A phenylalanine on the last strand, just ahead of a glycine-rich tail, is the landmark of this site. The target is the molybdopterin synthase sulfur carrier subunit from Candidatus Thermoplasmatota, and its partner is a 94-residue minibinder.

Target sequence: MPKILLFSTLREKLGIKELQLEVEGTVLDILREMEKIGYPVGDLVLKDGKVKRGFIILVNGKNIVHLEGLSTRVGVADKVAIFPPAGGG

Starting binder: DPGYVRELYLYPDKYPKDIYYDKKGKKYTKKKILKALKKMFKKTSGVILSVGNDAAFLERKKGKITLELVPTNATKKEKKEGNKLFKELVKELN

Structure prediction before any mutation:
């Protein structure tokens, strides 16, 4: 089952640090499944079908912008990490 | 203006062990990694540092740089080596 880890303020906003899902699929499929089970991460992270500016989604430590974007496949052994924008400069 | 999380992707050289490269071939020693991180933390409170198959999230919280490991499919040996580097860098950043 893929493991999803939320970082920083996303933990507070969603009330959870990590999940394991019983779904394989694309990153987008993963976000939709999280919404179904009560964790609408997609509402925070996506705009117009794209990752909002400042948010980062990693699959096994690699940003999906360097993979297949939201179409990147996530298998049972894969780890997803989601980061909000960093606080202040 | 809020800072964005910045990213640094490094790939360890086969030998010598303390040499790393980015994807454009720029060479980094541990000292140069530290210098790059210090520059990044002038502009952001969060940096994702990737080294080979391992990764960490470095975050400034209340004036201190903290370390949180990013889950990856790195081997146990790769995590041991990467985590040693991450801890050394965080120590030097504080």
């Amino acid at each position: 089952m893929p493991k999803i880890l939320l970082f920083s303020t996303l933990r507070e906003k969603l009330g959870i640090k990590e999940l394991q899902l019983e779904v394989e699929g694309t990153v987008l499929d993963i976000l939709r499944e999280m919404e179904k089970i009560g964790y609408p991460v997609g509402d925070l992270v996506l705009k117009d079908g794209k990752v909002k500016r400042g948010f980062i989604i990693l699959v096994n430590g690699k940003n999906i912008v360097h993979l297949e974007g939201l179409s990147t496949r996530v298998g049972v052994a894969d780890k997803v990490a989601i980061f909000p924008p960093a606080g202040g400069g | 203006d809020p800072g964005y999380v910045r990213e640094l992707y490094l790939y360890p050289d086969k030998y010598p062990k303390d040499i790393y490269y980015d994807k454009k071939g720029k060479k980094y020693t541990k000292k140069k990694i530290l210098k790059a991180l210090k520059k990044m933390f002038k502009k952001t409170s969060g940096v994702i540092l990737s080294v080979g198959n391992d990764a960490a999230f470095l975050e400034r919280k209340k004036g201190k740089i903290t370390l949180e490991l990013v889950p990856t499919n790195a081997t146990k040996k790769e995590k041991k080596e990467g985590n040693k580097l991450f801890k050394e860098l965080v120590k030097e950043l504080n």

All structures here are models, so every effect on binding is a prediction rather than a measurement. Each variant is compared with the parent sequence, the best design up to that point. Residues belong to the binder unless marked as the target's.

## Variant 1: F57->L, E68->K, P71->L

On neighboring strands, F57 rests against target F7 and F83, while E68 touches target F7 and forms a salt bridge with target R11. Loop residue P71 meets target L5 and K79. Following these substitutions, the binder is predicted to bind far less tightly, and the parent stays. No reliable pose emerges, so the damage cannot be traced to one position.

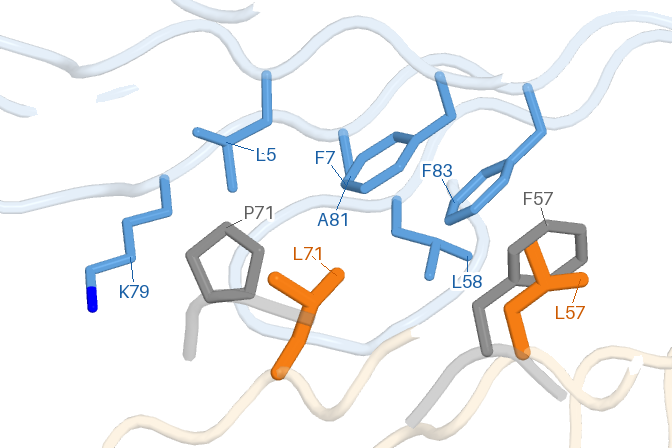
P71->L and F57->L, with old side chains gray, new ones orange, and target L5, F7, L58, K79, A81 and F83 blue. These views use one predicted model apiece and draw its polar contacts as dashes; the text follows the consensus of the predictions, so the two can differ.

## Variant 2: E7->N

E7, on the first strand, lies against target I56 and N63 and hydrogen-bonds to the latter. Should this substitution be made, recognition is expected to deteriorate, so E7 stays. Asparagine finds no stable partner, probably because it is shorter and uncharged. Y9, S50 and G52 also lose contacts with target K62, although N73 gains a hydrogen bond to target N60.

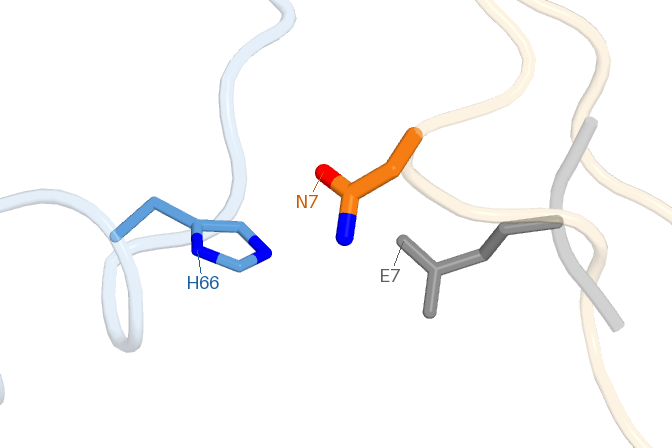
E7->N near target H66, with the old binder laid onto the new pose.

## Variant 3: E68->K

This time only E68, the partner of target F7 and R11, changes. Grafting lysine onto the parent sequence loosens its modeled grip, and glutamate is retained. Lysine still touches target F7 but brings a positive charge close to target R11, likely turning attraction into repulsion.

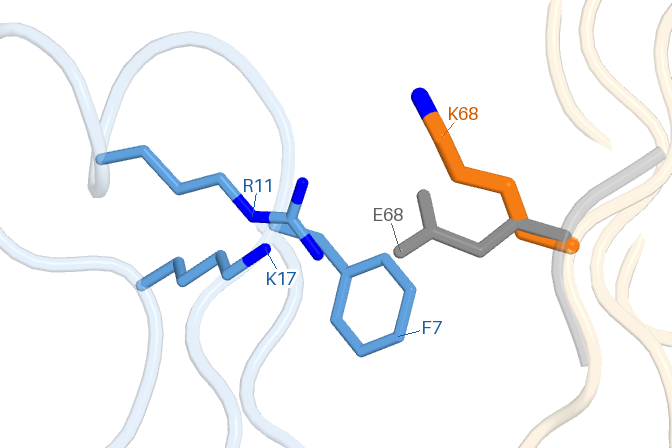
E68->K with target F7, R11 and K17.

## Variant 4: Y4->N

Y4, in the N-terminal loop, covers target R53 and G54 and hydrogen-bonds to the arginine. In this variant, the predicted hold is essentially unchanged, and the parent stays. Asparagine keeps only the contact with target G54, suggesting that the interaction with target R53 adds little.

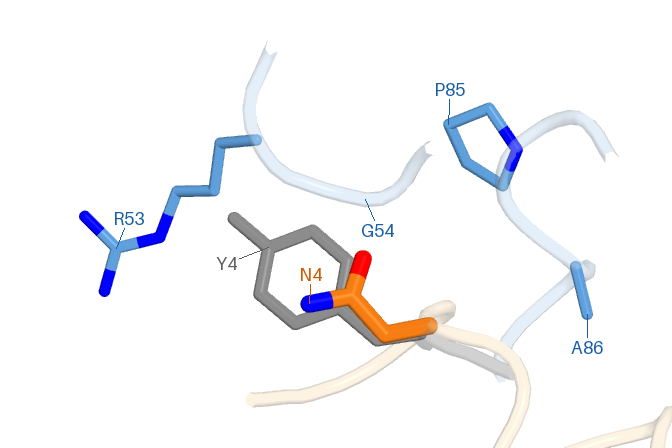
Y4->N with target R53, G54, P85 and A86.

## Variant 5: V5->I

In the same loop, V5 sits against target I56 and A86. Following the substitution, the binder is predicted to bind more tightly, and I5 is carried forward. Isoleucine keeps both contacts and also reaches target F83. Its extra carbon probably fills spare room on this hydrophobic patch.

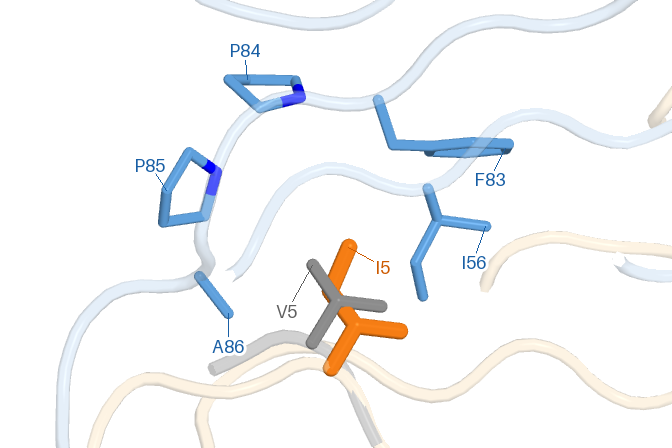
V5->I with target I56, F83, P84, P85 and A86.

## Variant 6: T72->S

Loop residue T72 leans on target N60. Should it become serine, recognition is expected to deteriorate, so the parent is kept. The local contact survives, while E7 and Y9 lose contacts around target N63 and H66. These distant changes do not clearly explain the cost of removing a methyl group.

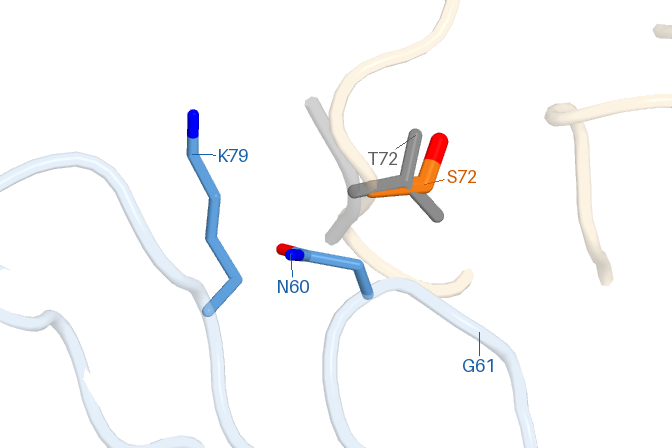
T72->S with target N60, G61 and K79.

## Variant 7: A55->V, E81->L

A55, on the fifth strand, grazes target G61, and helical E81 has no lasting target contact. Grafting both substitutions onto the parent improves its computed grip, and both are carried forward. Valine settles against target G61, V70 gains target F7 and F83, and L81 stays out of the interface. A closer fit at 55 is plausible, but neither substitution is tested alone. The E7 and Y9 contacts lost in variant 6 vanish here too, so they appear dispensable.

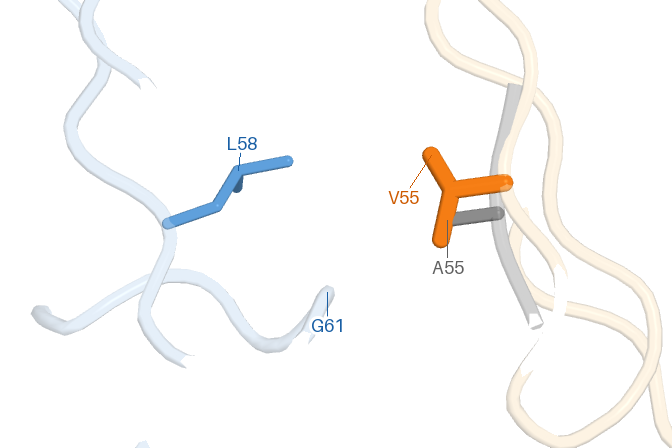
A55->V with target L58 and G61.

## Variant 8: E7->D, Y9->H, E68->D

E7 touches target I56 and hydrogen-bonds to target N63, Y9 now only skims the surface, and E68 pairs with target R11. In this variant, the predicted hold is weaker, and the parent stays. D68 preserves the salt bridge, but neither D7 nor H9 keeps a stable contact. Lost reach at position 7 would fit variant 2, though the other substitutions may contribute.

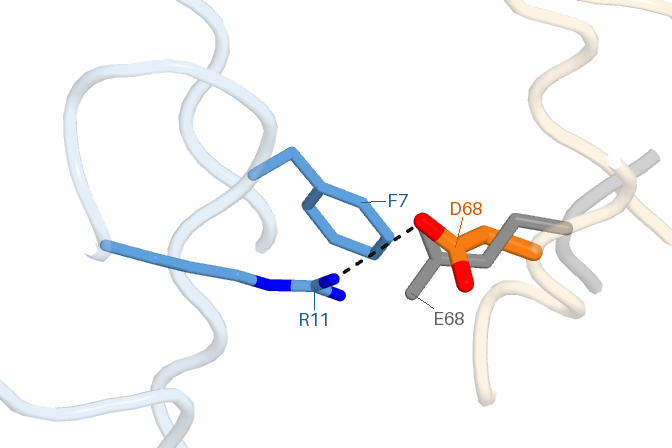
E68->D with target F7 and R11.

## Variant 9: N83->E

N83 lies on the second helix, with no regular target partner. Following the substitution, the binder is expected to bind about as tightly as the parent, which is retained. Glutamate finds no partner either, so its charge is probably too remote to matter.

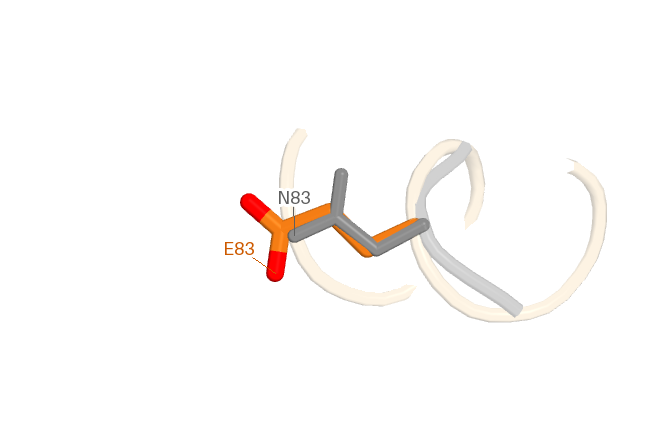
N83->E, with no target residue close enough to draw.

## Variant 10: P2->S, S50->V, D54->E

P2 brushes target G88, while strand residues S50 and D54 make no persistent contact in this parent. Should all three change, predicted recognition deteriorates sharply, and none is kept. S2 leaves the target, V50 just reaches target G61, and E54 remains unengaged. Such small contact changes do not explain so large a loss.

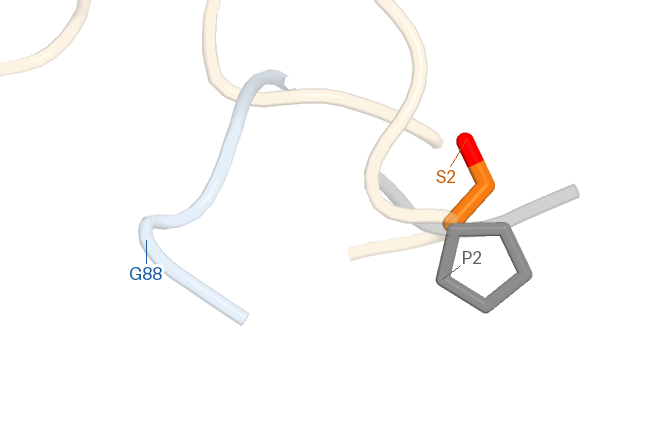
P2->S with target G88.

## Variant 11: G3->F

G3 forms a main-chain hydrogen bond with the backbone of target A86. Grafting phenylalanine here leaves the modeled grip about the same, and glycine stays. The bond persists, as it needs no side chain, and the ring meets target P85 without evident net benefit.

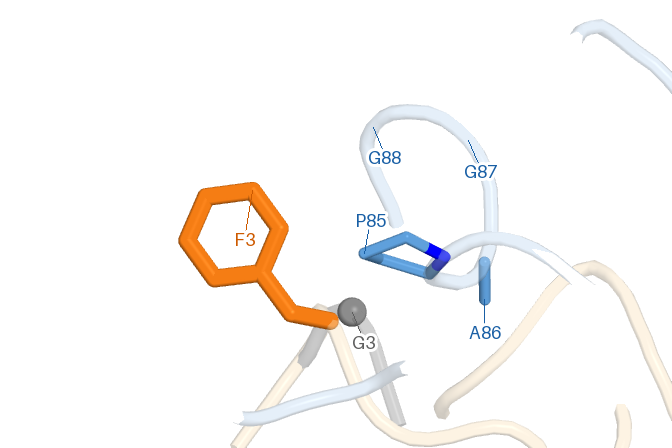
G3->F with target P85, A86, G87 and G88.

## Variant 12: S45->K, S50->H, T72->S

Loop residue S45 hydrogen-bonds to the backbone of target G87, S50 is unengaged, and T72 touches target N60. In this variant, the predicted hold is stronger, and all three substitutions join the parent sequence.

The new residues make only glancing contacts. Elsewhere, Y4 gains target P85, I5 gains target P84, and K23 hydrogen-bonds to target H66, while hydrogen bonds from Y4 to target R53 and from N73 to target N60 disappear. The interface may have settled differently, but no single substitution can be credited. Since T72->S alone is unfavorable, it is presumably either outweighed or tolerated here.

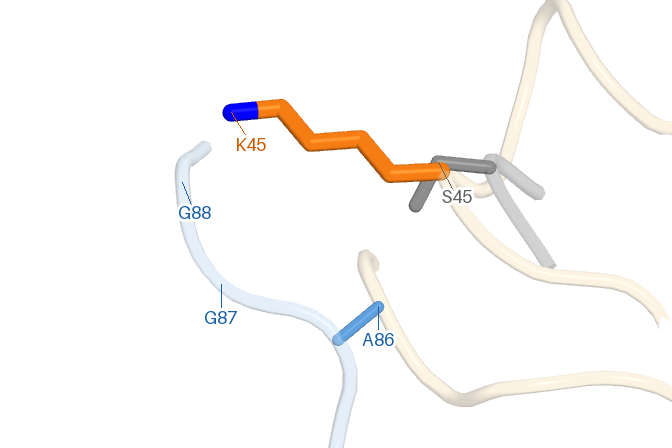
S45->K with target A86, G87 and G88.

## Variant 13: I5->V, E7->D, F57->D

I5 nestles among target I56, F83, P84 and A86, E7 bonds to target N63, and F57 covers target F7, S8 and F83. Following these substitutions, predicted binding is far weaker, and the parent stays. V5 loses stable contact, with R6 moving onto that patch. D7 keeps its hydrogen bond, and D57 retains only target F83. Losing hydrophobic cover and placing a carboxylate against an aromatic surface are both likely costs.

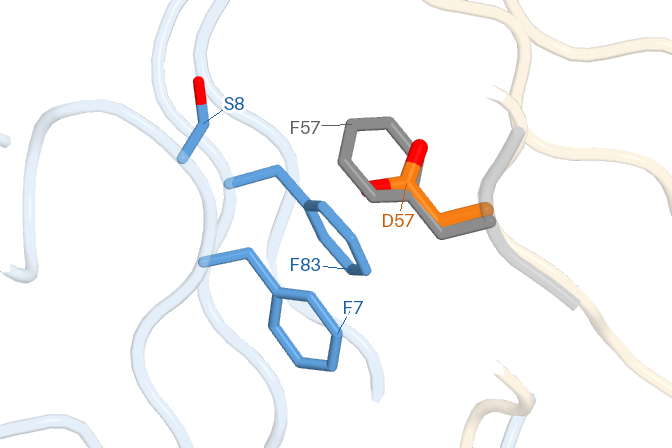
F57->D with target F7, S8 and F83.

## Variant 14: G3->Y, V55->M

G3 bonds to the backbone of target A86, and V55 abuts target G61. Grafting these larger residues onto the parent greatly loosens its computed grip, so neither is kept. Both contacts persist and tyrosine adds target G87 and G88, but Y4 loses target P85 and K23 loses its bond to target H66. The earlier tolerance of a ring at 3 casts suspicion on methionine, without isolating it.

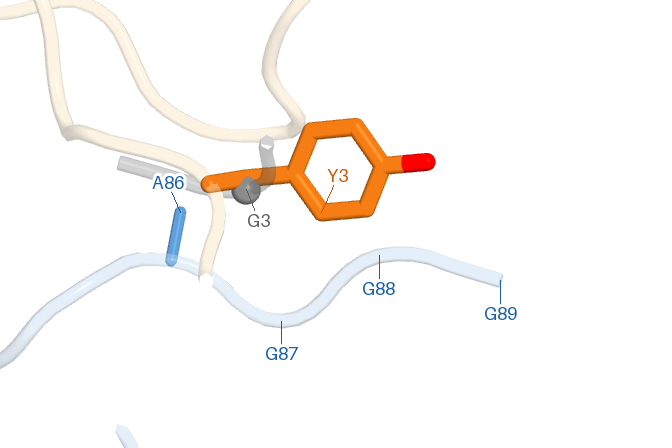
G3->Y with target A86, G87, G88 and G89.

## Variant 15: E7->K, E68->R

These glutamates engage target N63 and R11, respectively. Should both charges be reversed, recognition is expected to deteriorate severely, and the parent stays. K7 loses the hydrogen bond, and R68 lies against target F7 and R11, setting two positive charges together. Repulsion, as in variant 3, probably compounds the loss at 7.

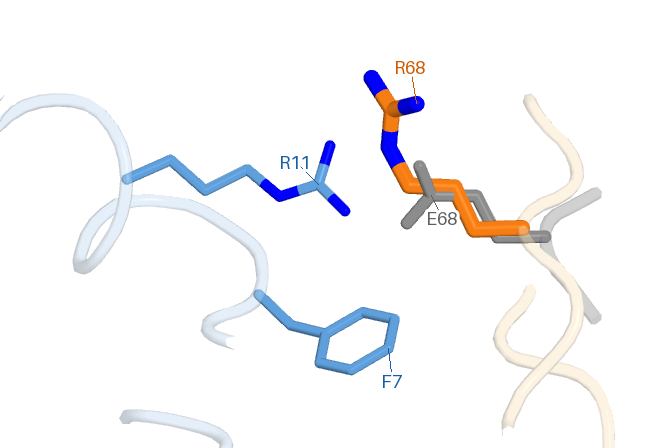
E68->R with target F7 and R11.

## Variant 16: E59->Y

E59, on the fifth strand, hydrogen-bonds to target S8. In this variant, the modeled hold is roughly unchanged, and E59 remains. Tyrosine has no stable partner, and F57 slips off target F7 and S8. The hydrogen bond seems to be worth little, perhaps because water can replace it.

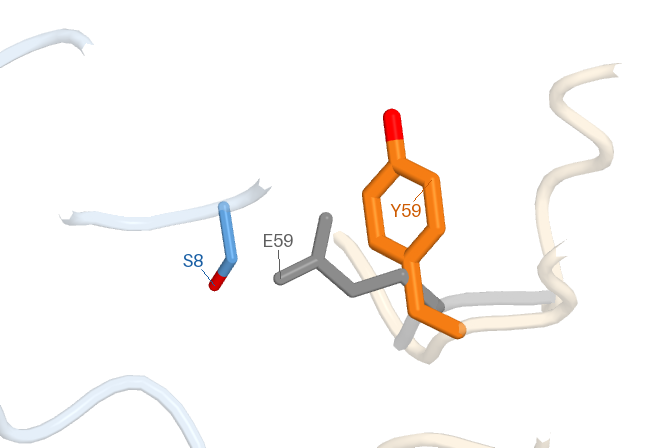
E59->Y with target S8.

## Variant 17: V55->I

V55 fits against target G61. Following the substitution, the binder is predicted to bind less tightly, so valine stays. Isoleucine keeps the contact, but K23 loses its bond to target H66. A glycine offers only backbone to rest on, so extra bulk may nudge the chains apart.

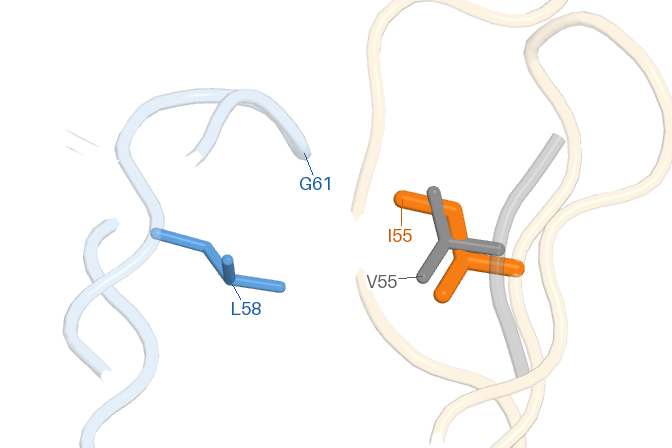
V55->I with target L58 and G61.

## Variant 18: I5->L, E59->T, P71->V

I5 occupies the patch around target F83, and E59 bonds to target S8. P71 touches target L5 and K79 and shares a backbone hydrogen bond with target G61. Grafting all three substitutions onto the parent greatly loosens its predicted grip, and none is kept. Leucine misses target P84, threonine disengages, and valine loses the backbone bond. Because position 59 tolerates tyrosine, the altered shape at 5 and the loss of proline's rigidity are the likelier causes.

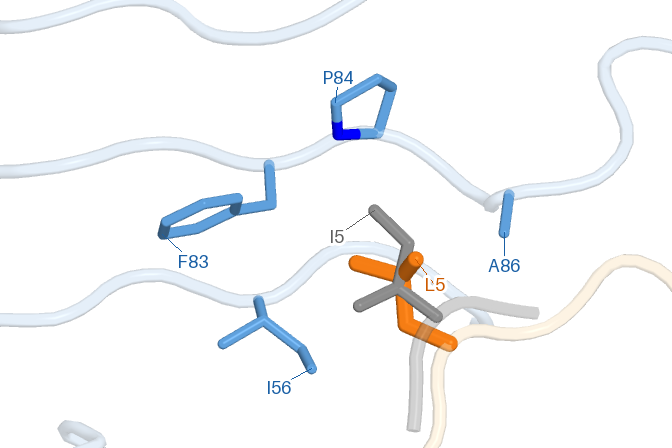
I5->L with target I56, F83, P84 and A86.

## The resulting design

Variant 12 is the best overall and is predicted to bind far better than the start. It carries V5->I, S45->K, S50->H, A55->V, T72->S and E81->L.

Final binder: DPGYIRELYLYPDKYPKDIYYDKKGKKYTKKKILKALKKMFKKTKGVILHVGNDVAFLERKKGKITLELVPSNATKKEKKLGNKLFKELVKELN

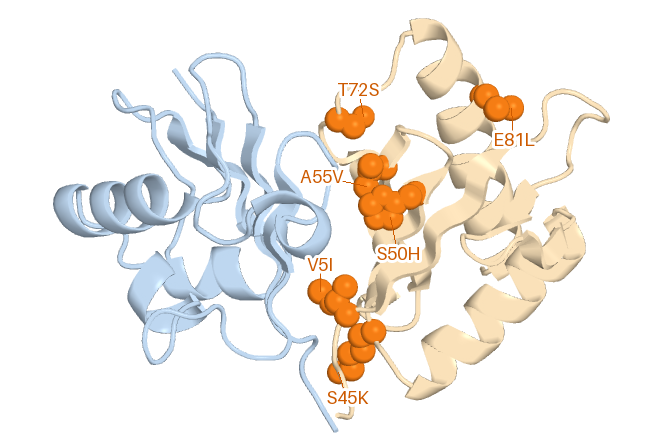
The final complex, with the target pale blue, the binder pale orange, and side chains that differ from the start as orange spheres.

## What this target wants

The predictions favor hydrophobic cover over target F7, I56 and F83, supplied by binder I5, I48, F57 and V70. Isoleucine outperforms valine at 5, whereas valine outperforms isoleucine at 55, opposite target G61. An aromatic ring at 57 and proline at 71 look worth keeping, although both are only replaced alongside other substitutions.

Around this core, the models favor an acidic residue at 68, facing target R11, and glutamate at 7, reaching target N63. Positions 3, 4, 59 and 83 each tolerate the single substitution tried. The changes to avoid are a positive charge at 68, a shorter side chain at 7, extra bulk beyond valine at 55 and, probably, a carboxylate in place of the ring at 57.